# Side-chain replacements in a nanobody against a Pseudomonadota transcriptional regulator

The target is a transcriptional regulator from Pseudomonadota, or possibly one domain of it.

Target sequence: MNSNIRGACLQPAGPHFQRPSGDEVREVLHLAGFTAGQASRAVGLGAQGDRTVRRWISEESAIPYACWALLCEFAGLGCIWKSD

Starting nanobody: EVQLVESGGGVVQPGRSLRLSCAASGFAIRSRVMHWVRQAPGKGLEWIGNINFFGFTNYNPSLKSLVTISRDDSTNTLYLQMNSLRAEDTAIYYCARLGYRRYGGGTVIADFAYWGKGTLVTVSS

The predicted pose of the binder on its target:
């Protein structure tokens, strides 16, 4: 199984953090075993949350750090908000 | 220490069903996405499917009608139910969990870092 996730988006919020690309969001959903709808529920979005997740993937909207951090944890990538 | 131990393999006749087990220790099986993969003689690894934290399952489309993945959190055990077995289902079956590795250049690779020795299923007419 290949992953194409930059370490720069797997670190605490701050000056060195780079936002994930839409492709990186899609990959983390795949690693976590989520459809867009399942991911939206997992991060606590309400009605139409699957549209919101699809907009993160298309890069029409930037994924909030907290949502990204939760998705990474569900994917098994660890708690990115903690230092090293 | 993370350990995964598959069991339930054996010789079965075509058309029969079989349930494989994967006993996990060293972690709560619910807390990770768990996978089943298999390797037929002389072939590469074939992904069967997975089950995530919420119990949602995804399957290899070619196998979807033949398999069901489930888990029992109270016994920390993963299951693979296989139905209508055929000779081509002869393989070593593994349960597996992703690990997190950072390689040079900062790119993160998710890989099957944790898996057991497998359990052999032989479908013989």
């Amino acid at each position: 199984m290949n992953s194409n996730i930059r370490g720069a988006c797997l670190q605490p919020a701050g000056p060195h953090f780079q936002r994930p690309s839409g492709d990186e969001v899609r990959e983390v959903l795949h690693l976590a075993g989520f459809t867009a709808g399942q991911a939206s529920r997992a991060v606590g979005l309400g009605a139409q949350g699957d549209r919101t997740v699809r907009r993160w993937i298309s890069e029409e909207s930037a994924i909030p750090y907290a949502c990204w951090a939760l998705l990474c944890e569900f994917a098994g990538l660890g708690c990115i908000w903690k230092s090293d | 220490e993370v350990q995964l131990v598959e069991s339930g393999g054996g010789v079965v006749q075509p058309g029969r069903s079989l349930r494989l087990s994967c006993a996990a220790s060293g972690f709560a099986i619910r807390s990770r996405v768990m996978h089943w993969v298999r390797q037929a003689p002389g072939k590469g690894l074939e992904w069967i499917g997975n089950i995530n934290f919420f119990g949602f399952t995804n399957y290899n489309p070619s196998l979807k009608s033949l398999v069901t993945i489930s888990r029992d959190d109270s016994t920390n055990t993963l299951y693979l139910q296989m139905n209508s077995l055929r000779a081509e289902d002869t393989a070593i079956y593994y349960c597996a969990r992703l690990g997190y590795r950072r390689y040079g250049g900062g790119t993160v690779i998710a890989d099957f870092a944790y898996w057991g020795k497998g359990t052999l299923v032989t479908v013989s007419s």

All structures and effects on binding described here come from computational prediction, not from laboratory measurement.

## Step 1: L98D + G104I + D111A

In the nanobody's CDR3, L98 rests against target M1, while G104 and D111 have no lasting target contact. The triple replacement is predicted to weaken binding greatly, so the starting design remains the incumbent. No reliable bound arrangement emerges, and the loss cannot be assigned to one replacement.

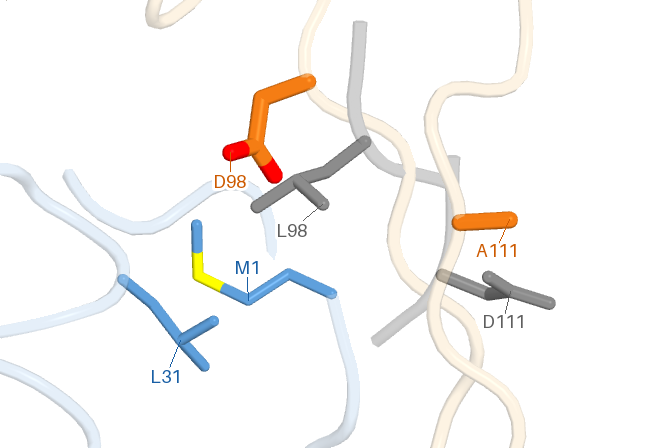
L98D and D111A are shown with target M1 and L31, with old side chains gray, new ones orange and target residues blue. In every panel, a dashed line is a polar contact in that particular model; the discussion ignores those that don't recur across predictions.

## Step 2: N52D + F54V + G106L

In CDR2, N52 hydrogen-bonds to the backbone of target A32 and G33 and touches F34, while binder F54 lies against target F34, A42 and F74. G106 in CDR3 shares a backbone hydrogen bond with target G7. The variant badly underperforms the incumbent in silico and is dropped. Its placement is uncertain; a negative charge near backbone carbonyls or lost aromatic packing could each contribute.

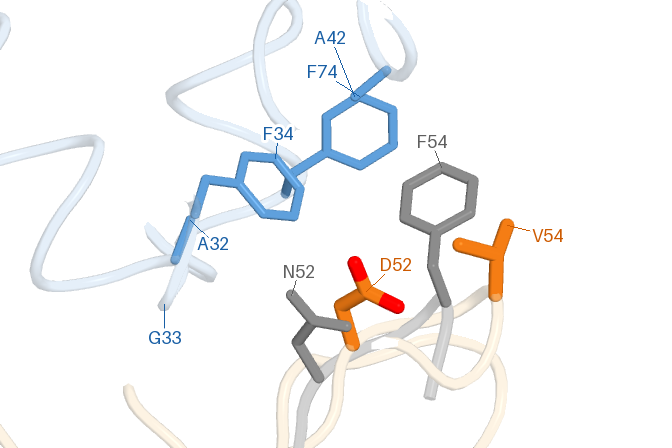
N52D and F54V appear with target A32, G33, F34, A42 and F74.

## Step 3: Y103G + I109V

Within CDR3, Y103 has no steady partner and I109 grazes target S3. This pair is predicted to strengthen binding and is carried forward. G103 also lacks a steady partner, and V109 only brushes target N2 and S3, so the contacts do not explain the gain.

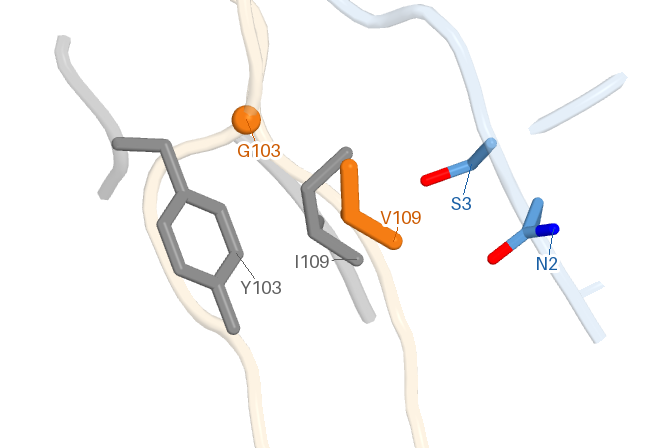
I109V and Y103G are drawn with target N2 and S3.

## Step 4: F56H + R102Q + V108T

F56 in CDR2 leans on target F34 and Q38. In CDR3, R102 grazes target G7, and V108 touches target L10 while its backbone bonds to target S3 and I5. Predicted to bind more weakly than the incumbent, the variant is set aside.

T108 keeps the backbone bonds and adds a bond to target I5, and binder R32 gains a salt bridge to target E73. However, H56 loses target F34, T108 loses target L10, and binder N58 no longer bonds to target G33. These losses may outweigh the gains.

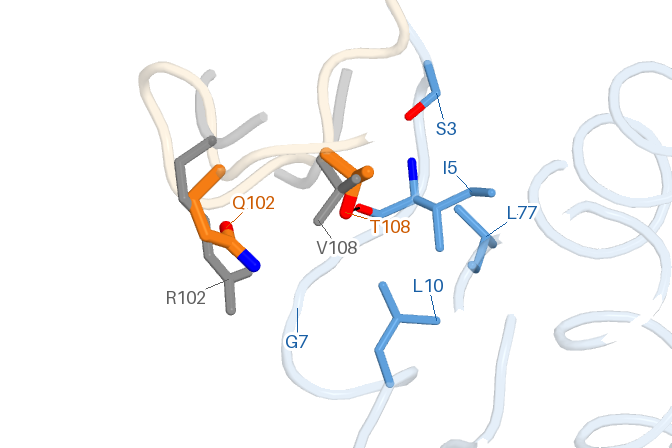
V108T and R102Q appear with target S3, I5, G7, L10 and L77.

## Step 5: M34I + G106D

M34 in CDR1 makes no persistent target contact, and G106 pairs with the backbone of target G7. Predicted binding is essentially unchanged, and the incumbent stays. I34 remains uninvolved and D106 keeps the backbone bond, which suggests that this bond does not require glycine.

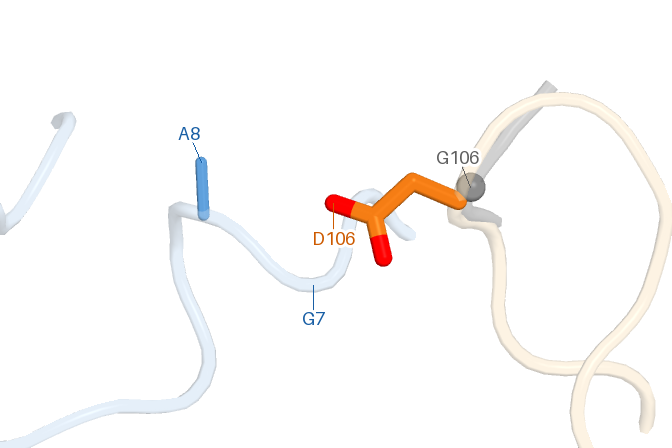
G106D is shown with target G7 and A8.

## Step 6: A110M

In the incumbent, the backbone of CDR3 residue A110 hydrogen-bonds to target S3. Methionine here underperforms in silico and is not kept. The complex can no longer be modelled with confidence, perhaps because the longer side chain disturbs how CDR3 sits.

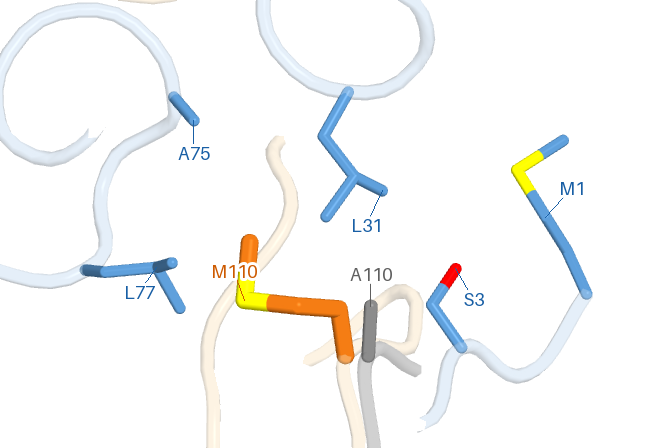
A110M appears with target M1, S3, L31, A75 and L77.

## Step 7: N52L

Binder N52 bonds to the backbone of target A32 and G33 and contacts F34. Leucine is predicted to weaken binding sharply, leaving the incumbent in place. No dependable pose results. Leucine is similar in size but its side chain cannot hydrogen-bond, so the amide probably matters.

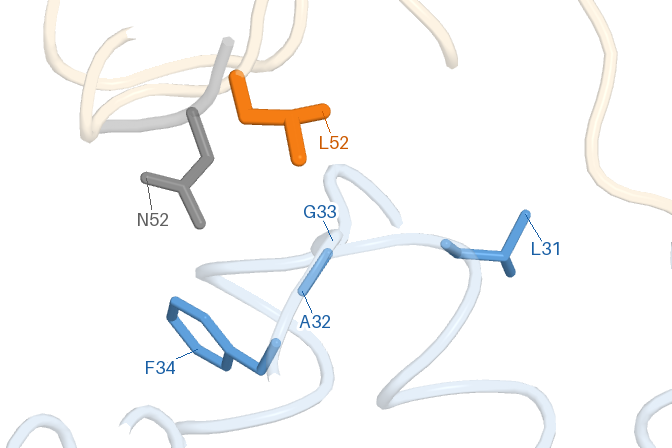
N52L is drawn with target L31, A32, G33 and F34.

## Step 8: F56T + G106D + D111S

Binder F56 contacts target F34 and Q38, G106 bonds to target G7, and D111 skims target M1. The combination outperforms the incumbent in silico and succeeds it.

T56 hydrogen-bonds to target Q38, while D106 and S111 keep their predecessors' contacts. Binder N58 loses its bond to target G33, but binder R32, F53 and F54 newly engage target E73, F34 and Q38, respectively. A small hydroxyl side chain may suit the glutamine and let neighbouring residues settle closer, although no variant isolates F56T.

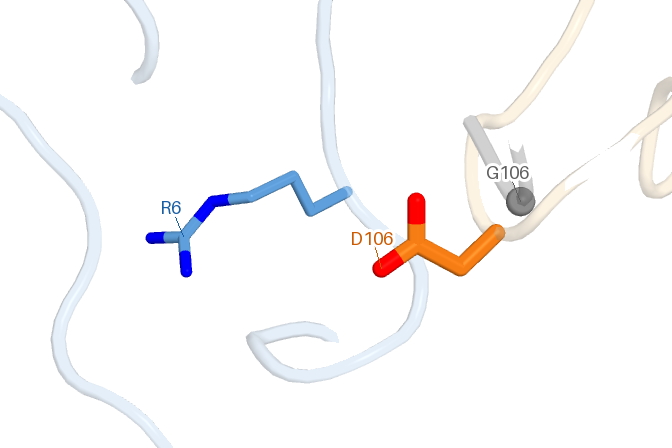
G106D is shown with target R6.

## Step 9: F54S

The ring of binder F54 now lies against target F34, Q38, R41 and A42. With serine, the nanobody is predicted to bind far more weakly, so F54 stays. The variant has no well-defined pose, probably because a small polar group cannot cover the surface that the ring does.

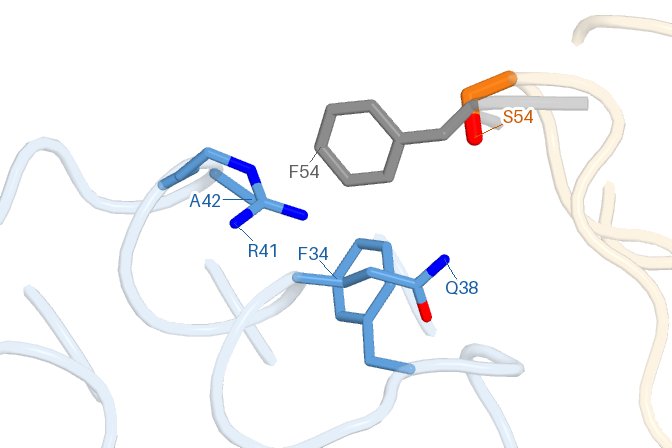
F54S appears with target F34, Q38, R41 and A42.

## Step 10: R102P

R102 in CDR3 makes only glancing contact with target G7 and L10. The proline variant is predicted to bind more tightly and becomes the incumbent. P102 has no steady target contact, but binder L98 now reaches target L31. Proline may act indirectly, by restricting the loop to a favorable shape.

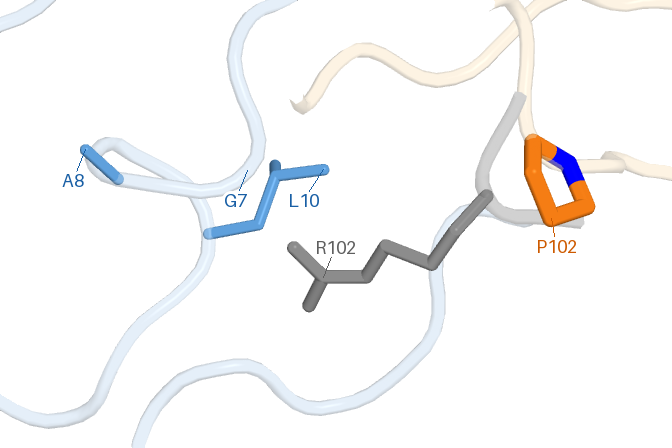
R102P is drawn with target G7, A8 and L10.

## Step 11: N52H

Binder N52 now sits against target G33 and F34, hydrogen-bonding to the G33 backbone and to target Q38. Histidine underperforms severely in silico and is discarded. Its binding mode is unresolved. Polarity alone seems insufficient, and the site probably depends on asparagine's size and bonding geometry.

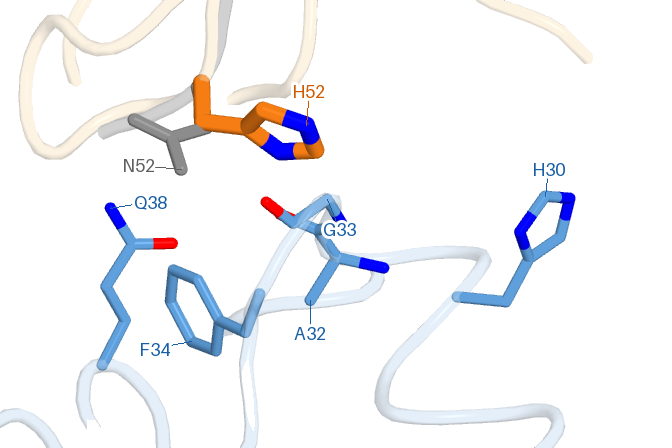
N52H, laid onto the earlier design's pose, appears with target H30, A32, G33, F34 and Q38.

## Step 12: R32A

R32 in CDR1 forms a salt bridge with target E73 and rests on target G76. Shortening it to alanine is predicted to weaken binding greatly, and the incumbent stands. Binder A32 holds neither contact, so the lost charge pairing and packing are the likely cause.

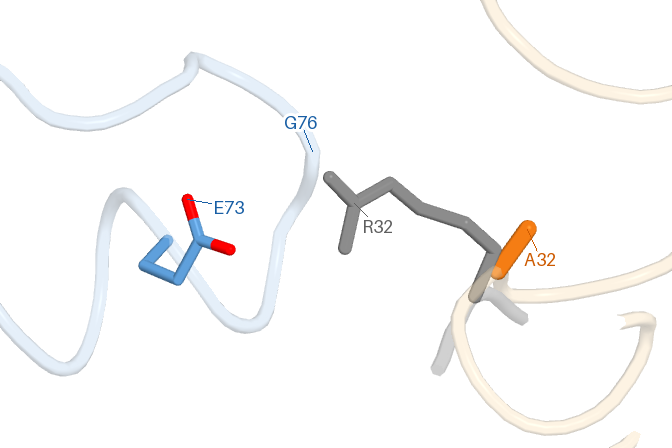
R32A is shown with target E73 and G76.

## Step 13: F53R

F53 in CDR2 lies against target F74. The arginine variant is predicted to bind much more weakly and is rejected. It cannot be placed reliably, plausibly because a flexible, charged side chain suits this aromatic patch poorly.

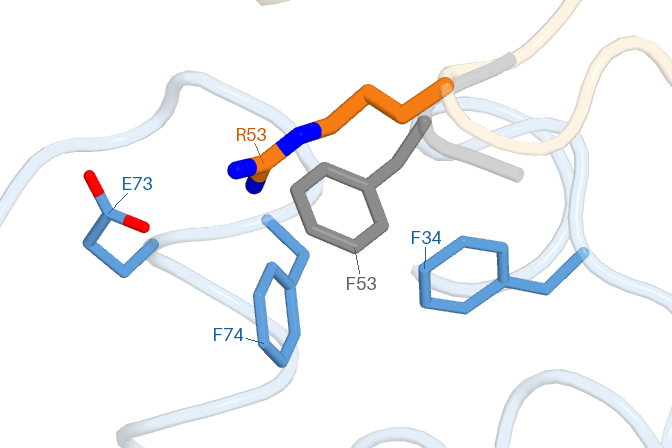
F53R appears with target F34, E73 and F74.

## Step 14: R32K + A110L

Binder R32 engages target E73 and G76, while A110 lightly touches target M1, S3 and L31. In silico, the pair underperforms the incumbent by a wide margin and is dropped.

K32 keeps the salt bridge but loses target G76. L110 presses against all three of its target neighbours and bonds to the M1 backbone. Meanwhile, binder L98 and Y100 lose target L31, and Y100 loses its bond to the backbone of target A75. Leucine may displace more useful contacts, or lysine may substitute poorly for arginine.

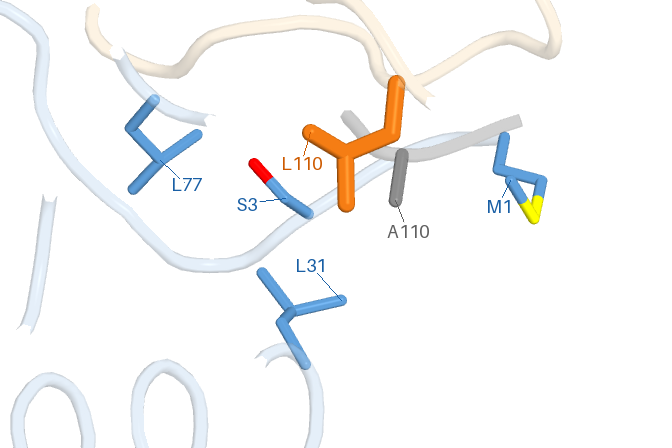
A110L is drawn with target M1, S3, L31 and L77.

## Step 15: S31R + R32F + T107A

In CDR1, S31 grazes target F74 and R32 holds target E73 and G76; T107 in CDR3 rests on target I5 and R6. Together the replacements are predicted to weaken binding severely, and none is kept. Neither R31 nor F32 finds a steady partner, and A107 merely brushes target N4, I5 and R6. Given step 12, losing R32 could suffice to explain this.

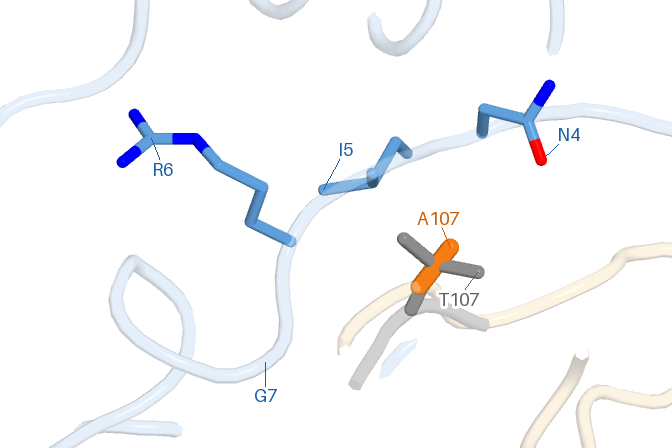
T107A is shown with target N4, I5, R6 and G7.

## Step 16: L98K

L98 in CDR3 makes nonpolar contact with target M1 and L31. Lysine outperforms it in silico, giving a new incumbent. K98 hydrogen-bonds to target N2, binder V109 settles against that same residue, and binder G103 and T107 bond to target N4. This largely polar network appears to outweigh the lost packing, including that of binder N52 on target F34 and binder V108 on target L10.

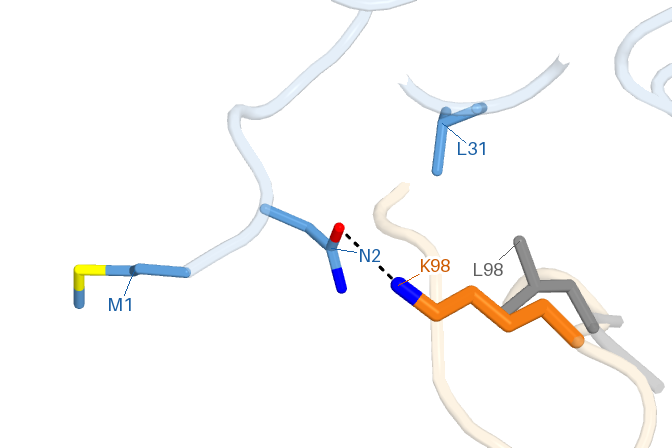
L98K appears with target M1, N2 and L31.

## Step 17: V33I + F53V

V33 in CDR1 touches target A32, and binder F53 spans target F34 and F74. The variant is predicted to bind far more weakly, so the incumbent remains. Both new residues keep those partners, but binder R32 loses target G76 and its bond to the E73 backbone, and binder Y100 loses its bond to target A75. The altered shapes may shift the nanobody enough to loosen these contacts.

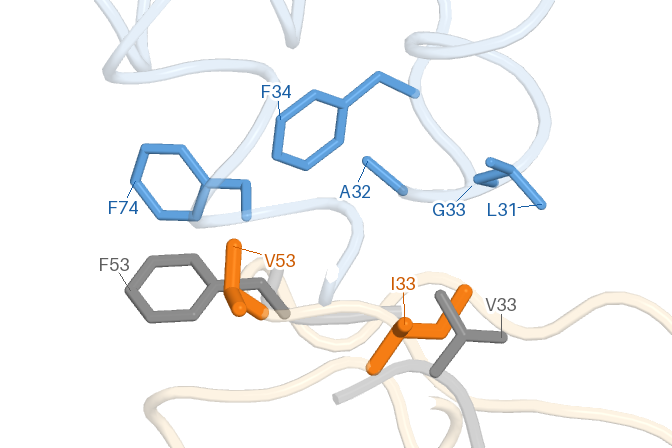
V33I and F53V are drawn with target L31, A32, G33, F34 and F74.

## Final design: F56T + L98K + R102P + Y103G + G106D + I109V + D111S

The best design is that of step 16, which is predicted to bind far more tightly than the starting nanobody and has a confidently modelled interface.

Final sequence: EVQLVESGGGVVQPGRSLRLSCAASGFAIRSRVMHWVRQAPGKGLEWIGNINFFGTTNYNPSLKSLVTISRDDSTNTLYLQMNSLRAEDTAIYYCARKGYRPGGGDTVVASFAYWGKGTLVTVSS

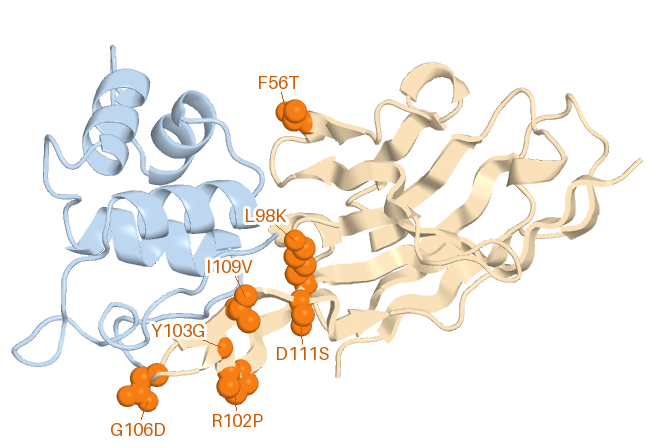
The whole final complex shows the target in pale blue and the binder in pale orange, with side chains that differ from the start as orange spheres.

## What the predictions favor

Single replacements point to four key binder positions. The predictions favor arginine at 32 against target E73 and G76, asparagine at 52 bonding to target G33 and Q38, and phenylalanines at 53 and 54 covering target F34, A42 and F74. Threonine at 56 offers target Q38 another hydrogen bond, though its support comes only from a combination.

In CDR3, they favor lysine at 98, bonding to target N2, and proline at 102. Binder Y100 covers target L31 and A75 to L77. Binder residues 106 to 110 follow the target's N-terminal loop, largely through backbone hydrogen bonds, and position 106 accepts glycine or aspartate.

The predictions argue against replacing binder R32 or N52, making 53 or 54 small or charged, and enlarging A110. New local contacts appear to be worth little when they unseat R32 or Y100.